Interviewer: The target is a SiaC family regulatory phosphoprotein domain-containing protein from Crocinitomicaceae, with this sequence: MQRLKIDPTASSFFVDLNADTGIFNFQGESRPENAPSFFEPIIAWLITYRNTIEKDKDSHHLKVIFKLDYFNSTSTKYIVDIAKLLKSIDDLPNVNLATEWFYKSIDEDIRDSGNELIDWTGLKIKLIPYD

The starting design is a 94-residue minibinder: QFRQEERQLSDNITLTLILDDDDDITVFVFTITDDDGDESTVYISTDGAIAVLDGDDAYQLSEDDLDDDDIVFNGGIDIEFVRELRRIADEILQ

Where do they meet?

Designer: The binder lays its strands across a largely helical target surface, running from Ser37 to Asn51 and taking in Asp81, Lys84 and Ser88. The two chains' N-terminal ends also touch. All structures and binding changes here are computed predictions, not measurements. Each trial changes the parent, meaning the best binder so far, and is compared with it.

Interviewer: What happens with p.Gln1Arg?

Designer: Predicted binding is much weaker. In the parent, Gln1 hydrogen-bonds to the backbone of target Lys5 and Ile6. With arginine, the binder has no reliable placement. A positive charge beside target Lys5 may be unwelcome, though that is an inference.

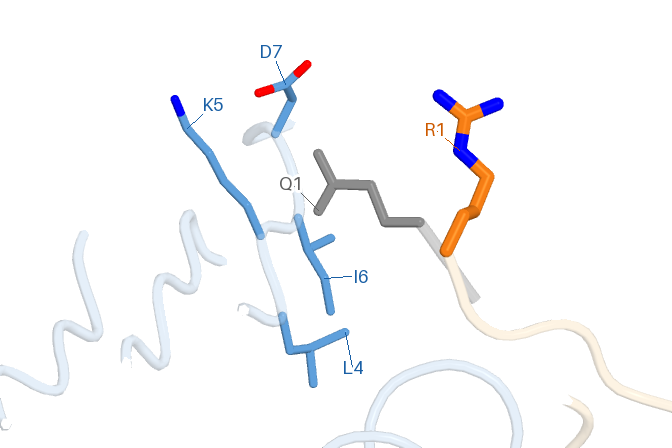
The p.Gln1Arg change, with the old side chain gray, the new one orange, and target Leu4, Lys5, Ile6 and Asp7 blue. Dashes in these pictures mark polar contacts in a single prediction; the text follows the consensus of the predictions, so the two can differ.

Interviewer: And p.Asp21Gly, p.Ala49Ser and p.Asp57Asn together?

Designer: They make predicted binding far weaker, and the binder's position becomes uncertain. The parent's Asp21 hydrogen-bonds from a loop to target Gln2, its Ala49 rests against target Asn51, and its Asp57 grazes target Lys84. Glycine cannot supply a side-chain hydrogen bond, but any of the changes could be responsible.

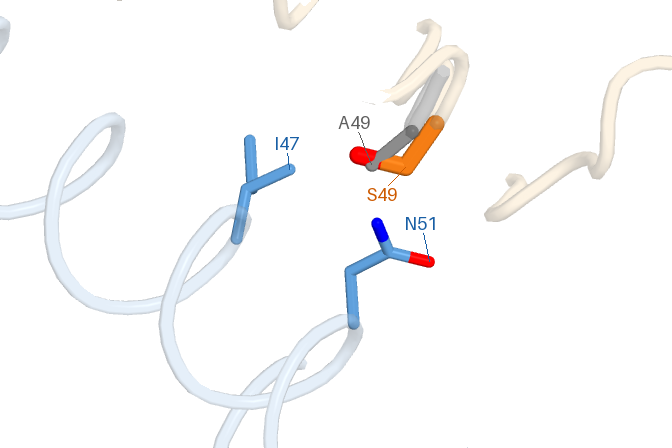
The p.Ala49Ser change, overlaid on the parent's pose, near target Ile47 and Asn51.

Interviewer: What about p.Val29Phe?

Designer: Predicted binding is much weaker. Binder Val29, on the third strand, lies against target Glu40. An aromatic ring may need more room than that spot offers, although the resulting complex is too uncertain to show a clash.

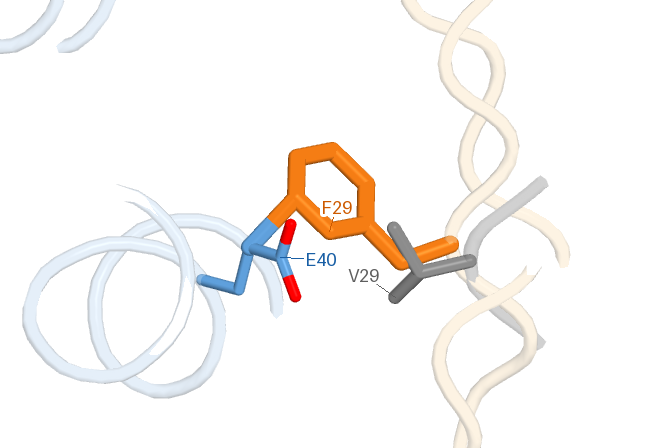
The p.Val29Phe change beside target Glu40.

Interviewer: How do p.Thr16Ser, p.Ile18Met and p.Leu53Trp fare?

Designer: The result is far weaker predicted binding, with no dependable arrangement of the chains. Binder Ile18 originally meets target Pro41, binder Leu53 meets target Asp81, and binder Thr16 skims target Glu40. Bulky tryptophan or flexible methionine could disturb that fit, but their effects are not separated.

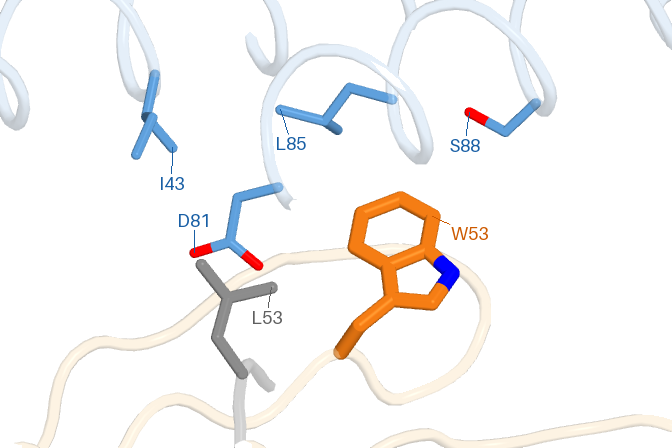
The p.Leu53Trp change among target Ile43, Asp81, Leu85 and Ser88.

Interviewer: What does p.Tyr43Glu do?

Designer: It leaves predicted binding much weaker and the docking unresolved. From the binder's fourth strand, Tyr43 spreads over target Glu40, Ile43, Ala44 and Ile47. Glutamate takes away the ring covering this mostly nonpolar patch and would bring a negative charge near target Glu40. Both plausibly hurt.

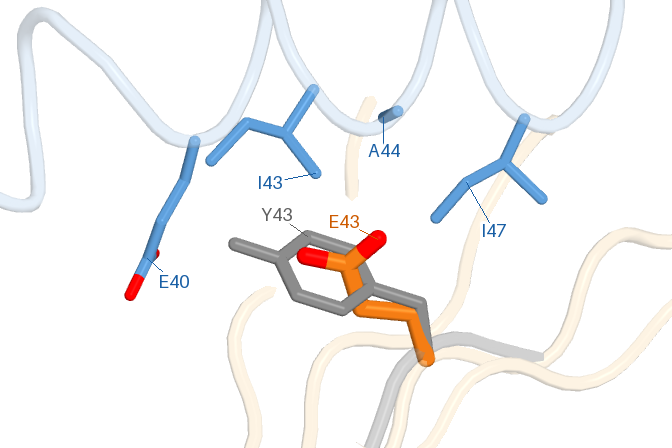
The p.Tyr43Glu change, overlaid on the parent's pose, with target Glu40, Ile43, Ala44 and Ile47.

Interviewer: And the trial combining p.Phe2Tyr, p.Ile18Glu and p.Leu53Gln?

Designer: Predicted binding is far weaker, and no trustworthy pose emerges. The parent's Phe2 touches target Leu4, Ile6 and Pro41, its Ile18 shares that proline, and its Leu53 lies on target Asp81. Every replacement is more polar, so burying them may cost more, but none can be singled out.

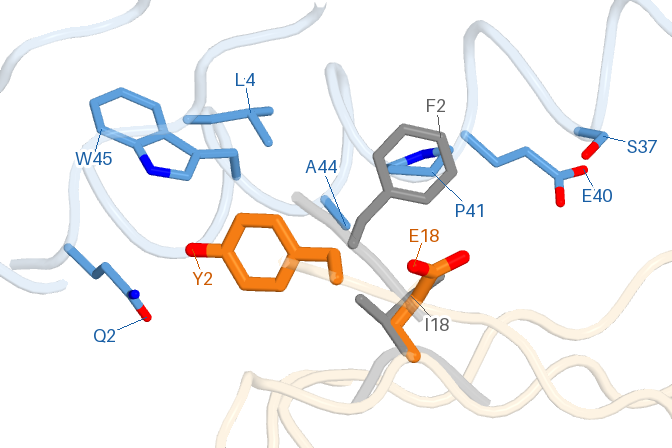
The p.Phe2Tyr and p.Ile18Glu changes, overlaid on the parent's pose, around target Leu4, Glu40, Pro41 and Trp45.

Interviewer: What comes of p.Asp47Asn?

Designer: Weaker predicted binding. Binder Asp47, in a loop, hydrogen-bonds to target Asn51 through both backbone and side chain. Asparagine keeps those bonds and adds others to target Thr52, Lys55 and the backbone of Thr48, while binder Tyr43 loses contact with target Glu40. The contacts don't clearly explain the result, and extra hydrogen bonds evidently guarantee nothing.

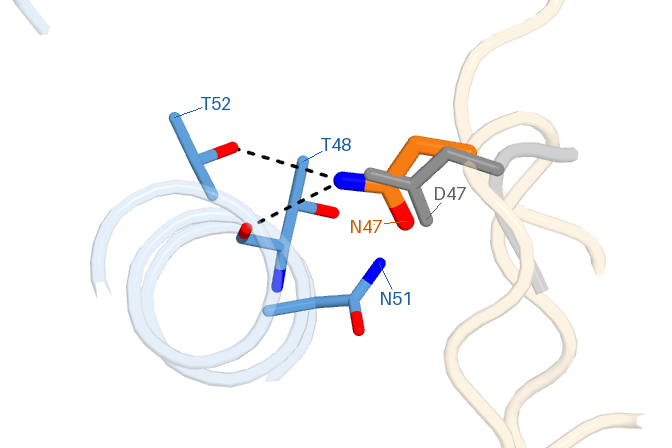
The p.Asp47Asn change with target Thr48, Asn51 and Thr52.

Interviewer: How about p.Gln1Trp, p.Phe2Val and p.Tyr43Ala?

Designer: Together they give much weaker predicted binding, without a credible placement. The binder gives up the glutamine that bonds to the target's backbone, the ring beside target Pro41, and the ring over target Ile43, Ala44 and Ile47. Alanine could hardly cover that last patch, but this trial cannot apportion the loss.

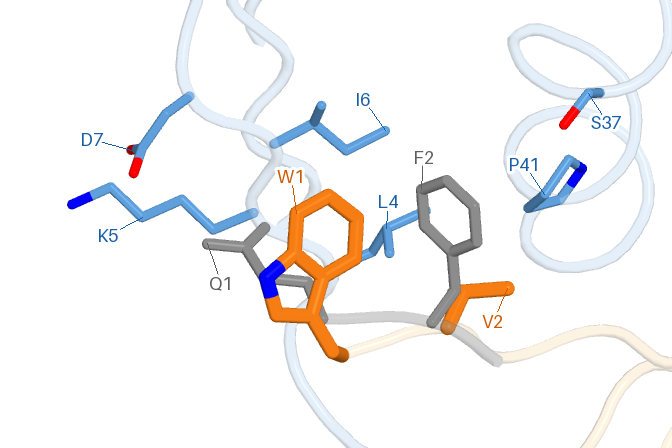
The p.Gln1Trp and p.Phe2Val changes, overlaid on the parent's pose, near target Leu4, Lys5, Ile6 and Pro41.

Interviewer: What happens with p.Ser45Ala?

Designer: Predicted binding is stronger, and the change is carried forward. On the binder's fourth strand, serine and alanine alike only brush target Thr48. Elsewhere, binder Gln1 loses its hydrogen bond to target Lys5, and binder Gln60 loses those to target Arg50 and Ser88. These contacts don't explain the gain, though shedding a hydroxyl that lacks a partner might help.

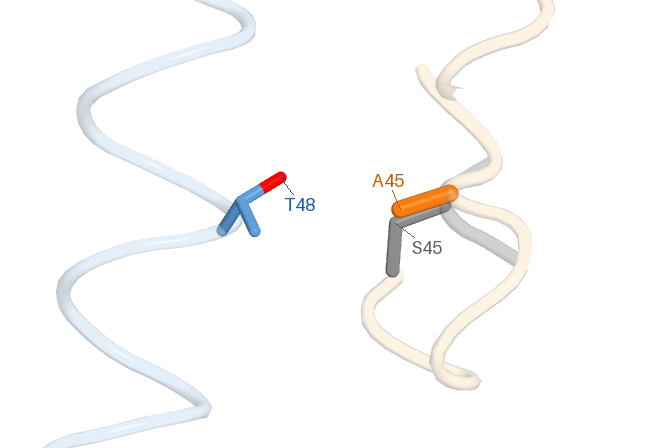
The p.Ser45Ala change beside target Thr48.

Interviewer: And p.Asp21Glu, p.Thr31Ala and p.Ala49Tyr?

Designer: Against the new parent, predicted binding is far weaker, and the pose is in doubt. Beforehand, binder Asp21 hydrogen-bonds to target Gln2, binder Thr31 grazes target Glu40, and binder Ala49 nestles against target Ile47 and Asn51. Tyrosine may be too large there, though its companions could also matter.

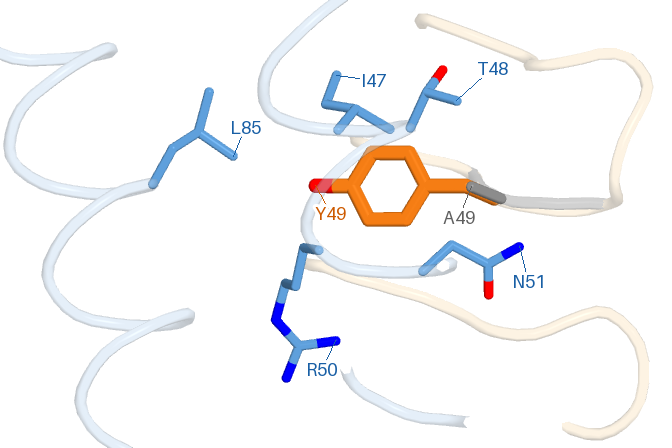
The p.Ala49Tyr change, overlaid on the parent's pose, near target Ile47, Arg50 and Asn51.

Interviewer: What do p.Phe2Val, p.Val27Thr and p.Ala89Ser do?

Designer: They make predicted binding stronger, so all three enter the parent. Binder Val2 keeps phenylalanine's contact with target Pro41 but not with Leu4. Binder Thr27, shaped much like the valine it replaces, still sits on target Ala44. Binder position 89, in a helix, has no lasting target contact either way. Nothing here pinpoints the gain, but a ring at binder position 2 proves dispensable in this combination.

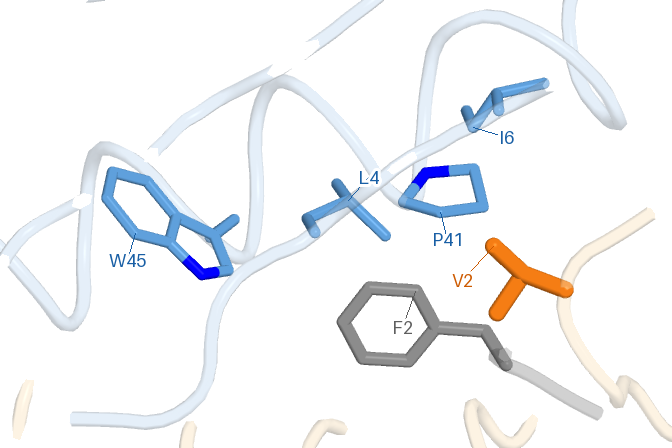
The p.Phe2Val change with target Leu4, Ile6, Pro41 and Trp45.

Interviewer: What about p.Ala58Leu?

Designer: Predicted binding is stronger, and leucine is kept. On the binder's sixth strand, alanine touches target Lys84, whereas leucine reaches target Leu85 as well. Added nonpolar packing against that leucine and the lysine's hydrocarbon stem probably helps, even though binder Leu53 loses a contact with target Ile43.

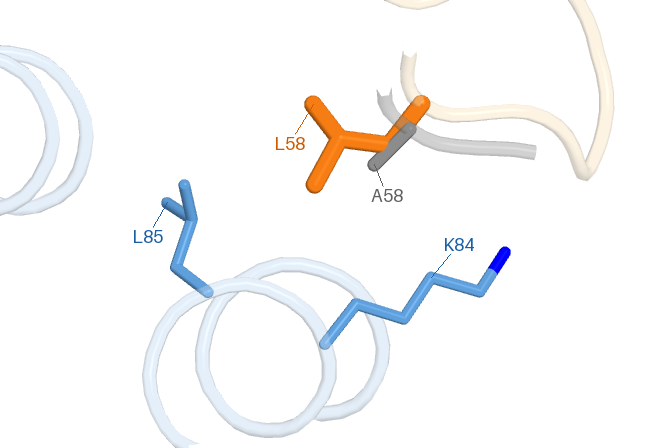
The p.Ala58Leu change beside target Lys84 and Leu85.

Interviewer: How does p.Glu80Ala fare?

Designer: Predicted binding is about the same, so the parent stays. This position lies in the binder's second helix, where neither side chain steadily touches the target, which likely explains the indifference.

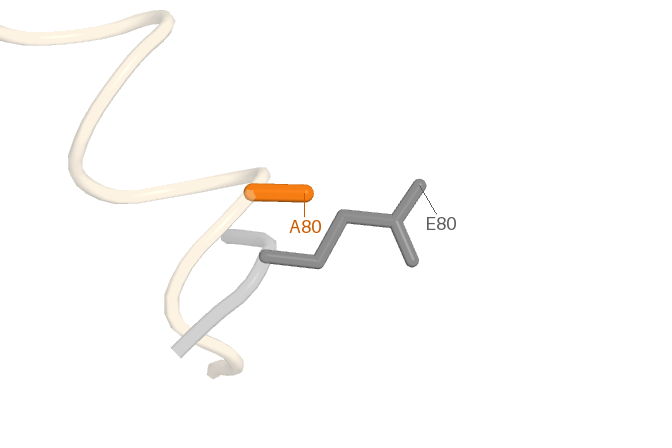
The p.Glu80Ala change, with no target residue close enough to draw.

Interviewer: And p.Ala51Arg?

Designer: Much weaker predicted binding follows, with no convincing fit. Binder Ala51, on the fifth strand, sets its methyl group against target Ile47. A long, charged arginine probably suits neither the space nor that nonpolar partner.

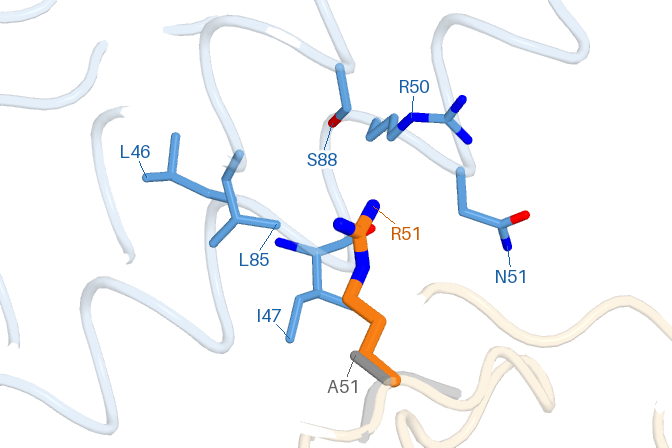
The p.Ala51Arg change, overlaid on the parent's pose, near target Ile47, Arg50 and Leu85.

Interviewer: What does p.Ala49Leu do?

Designer: Predicted binding is far weaker. Binder Ala49, also on the fifth strand, touches target Asn51 in this parent, and leucine adds target Ile47. More contact doesn't account for a loss, but the bulk may prop the strand away from the helix. That would fit the earlier serine and tyrosine trials, although both included other changes.

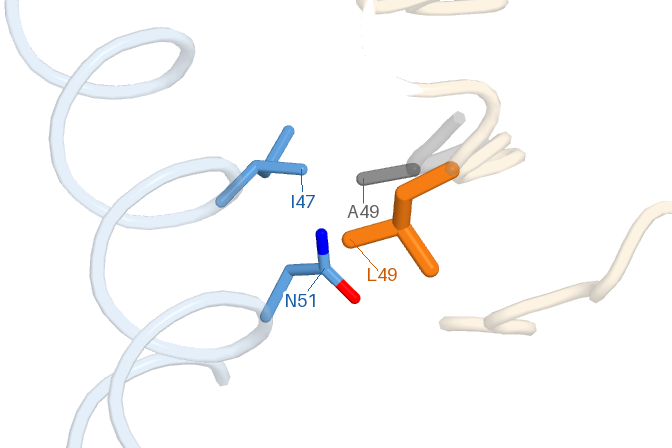
The p.Ala49Leu change beside target Ile47 and Asn51.

Interviewer: How about p.Thr16Ile, p.Asp21Glu and p.Leu58Arg?

Designer: That set makes predicted binding much weaker. Binder Arg58 keeps target Leu85, loses Lys84 and brings its positive charge near target Arg50. Binder Glu21 scarcely reaches target Gln2, which aspartate rested against. Binder Gln4 also loses contact with target Pro41, and binder Gln60 loses a hydrogen bond it had regained with target Ser88.

There are new contacts too: binder Ile16 settles on target Pro36 and Glu40, where threonine only skimmed the latter, and binder Tyr43 hydrogen-bonds to that glutamate. Charge repulsion is a plausible contributor to the loss, but it is not isolated.

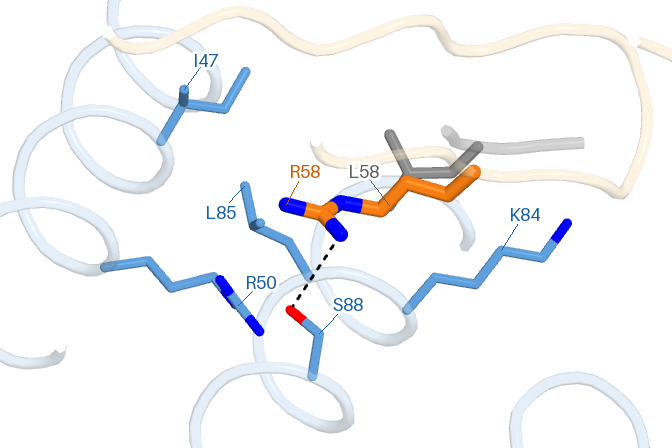
The p.Leu58Arg change among target Arg50, Lys84 and Leu85.

Interviewer: What comes of p.Asp20Ser?

Designer: Predicted binding is essentially unchanged, and serine is not kept. Binder Asp20, on the second strand, only grazes target Gln2, and serine makes no steady contact, so there seems little to lose.

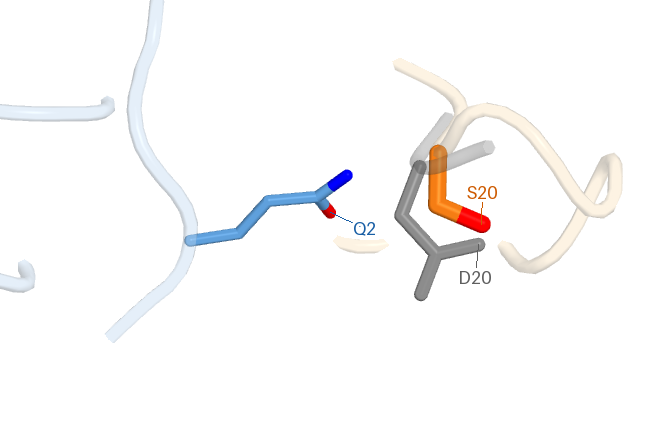
The p.Asp20Ser change near target Gln2.

Interviewer: And p.Asp57Tyr?

Designer: It leaves predicted binding about level, and the parent stands. Either residue merely brushes target Lys84. Neighbouring side chains on a strand usually point opposite ways, which may be why binder position 57 responds less than 58.

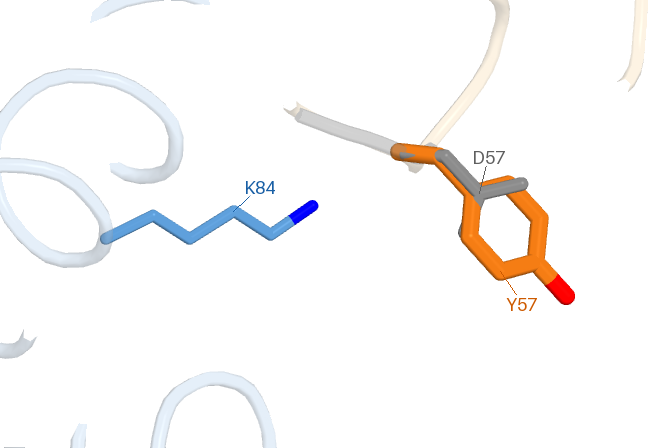
The p.Asp57Tyr change near target Lys84.

Interviewer: Which design is best overall?

Designer: The one carrying p.Phe2Val, p.Val27Thr, p.Ser45Ala, p.Ala58Leu and p.Ala89Ser. Its predicted binding is much stronger than the starting design's, and its interface is modelled with confidence. Its sequence is: QVRQEERQLSDNITLTLILDDDDDITTFVFTITDDDGDESTVYIATDGAIAVLDGDDLYQLSEDDLDDDDIVFNGGIDIEFVRELRRISDEILQ

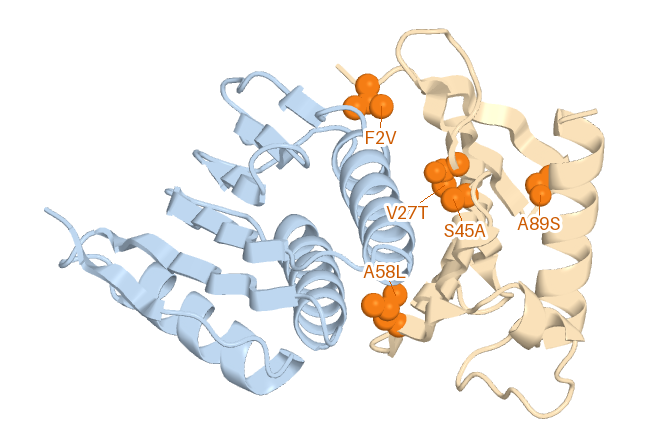
The final complex, with the target pale blue, the binder pale orange, and side chains that differ from the start as orange spheres.

Interviewer: So what does this target want from a binder?

Designer: The predictions favor a close-fitting, mostly nonpolar strand face. At its centre, the ring of binder Tyr43 covers target Glu40, Ile43, Ala44 and Ile47. Around it are branched side chains: binder Val2 and Ile18 on target Pro41, binder Thr27 on target Ala44, binder Val29 on target Glu40, and binder Leu53 on target Asp81. Alanine is favored at binder positions 45, 49 and 51, while position 58 rewards a leucine that reaches target Lys84 and Leu85.

Hydrogen bonds line the rim, from binder Gln4, Asp47, Gln60 and the Asp56 backbone to target Ser37, Asn51, Ser88 and Lys84, respectively. Of those binder residues only Asp47 is varied, and it is preferred over asparagine.

On the binder, the predictions argue against bulk at positions 29 and 49, arginine at 1 or 51, and glutamate in place of Tyr43. Less certainly, they also discourage a positive charge near target Arg50.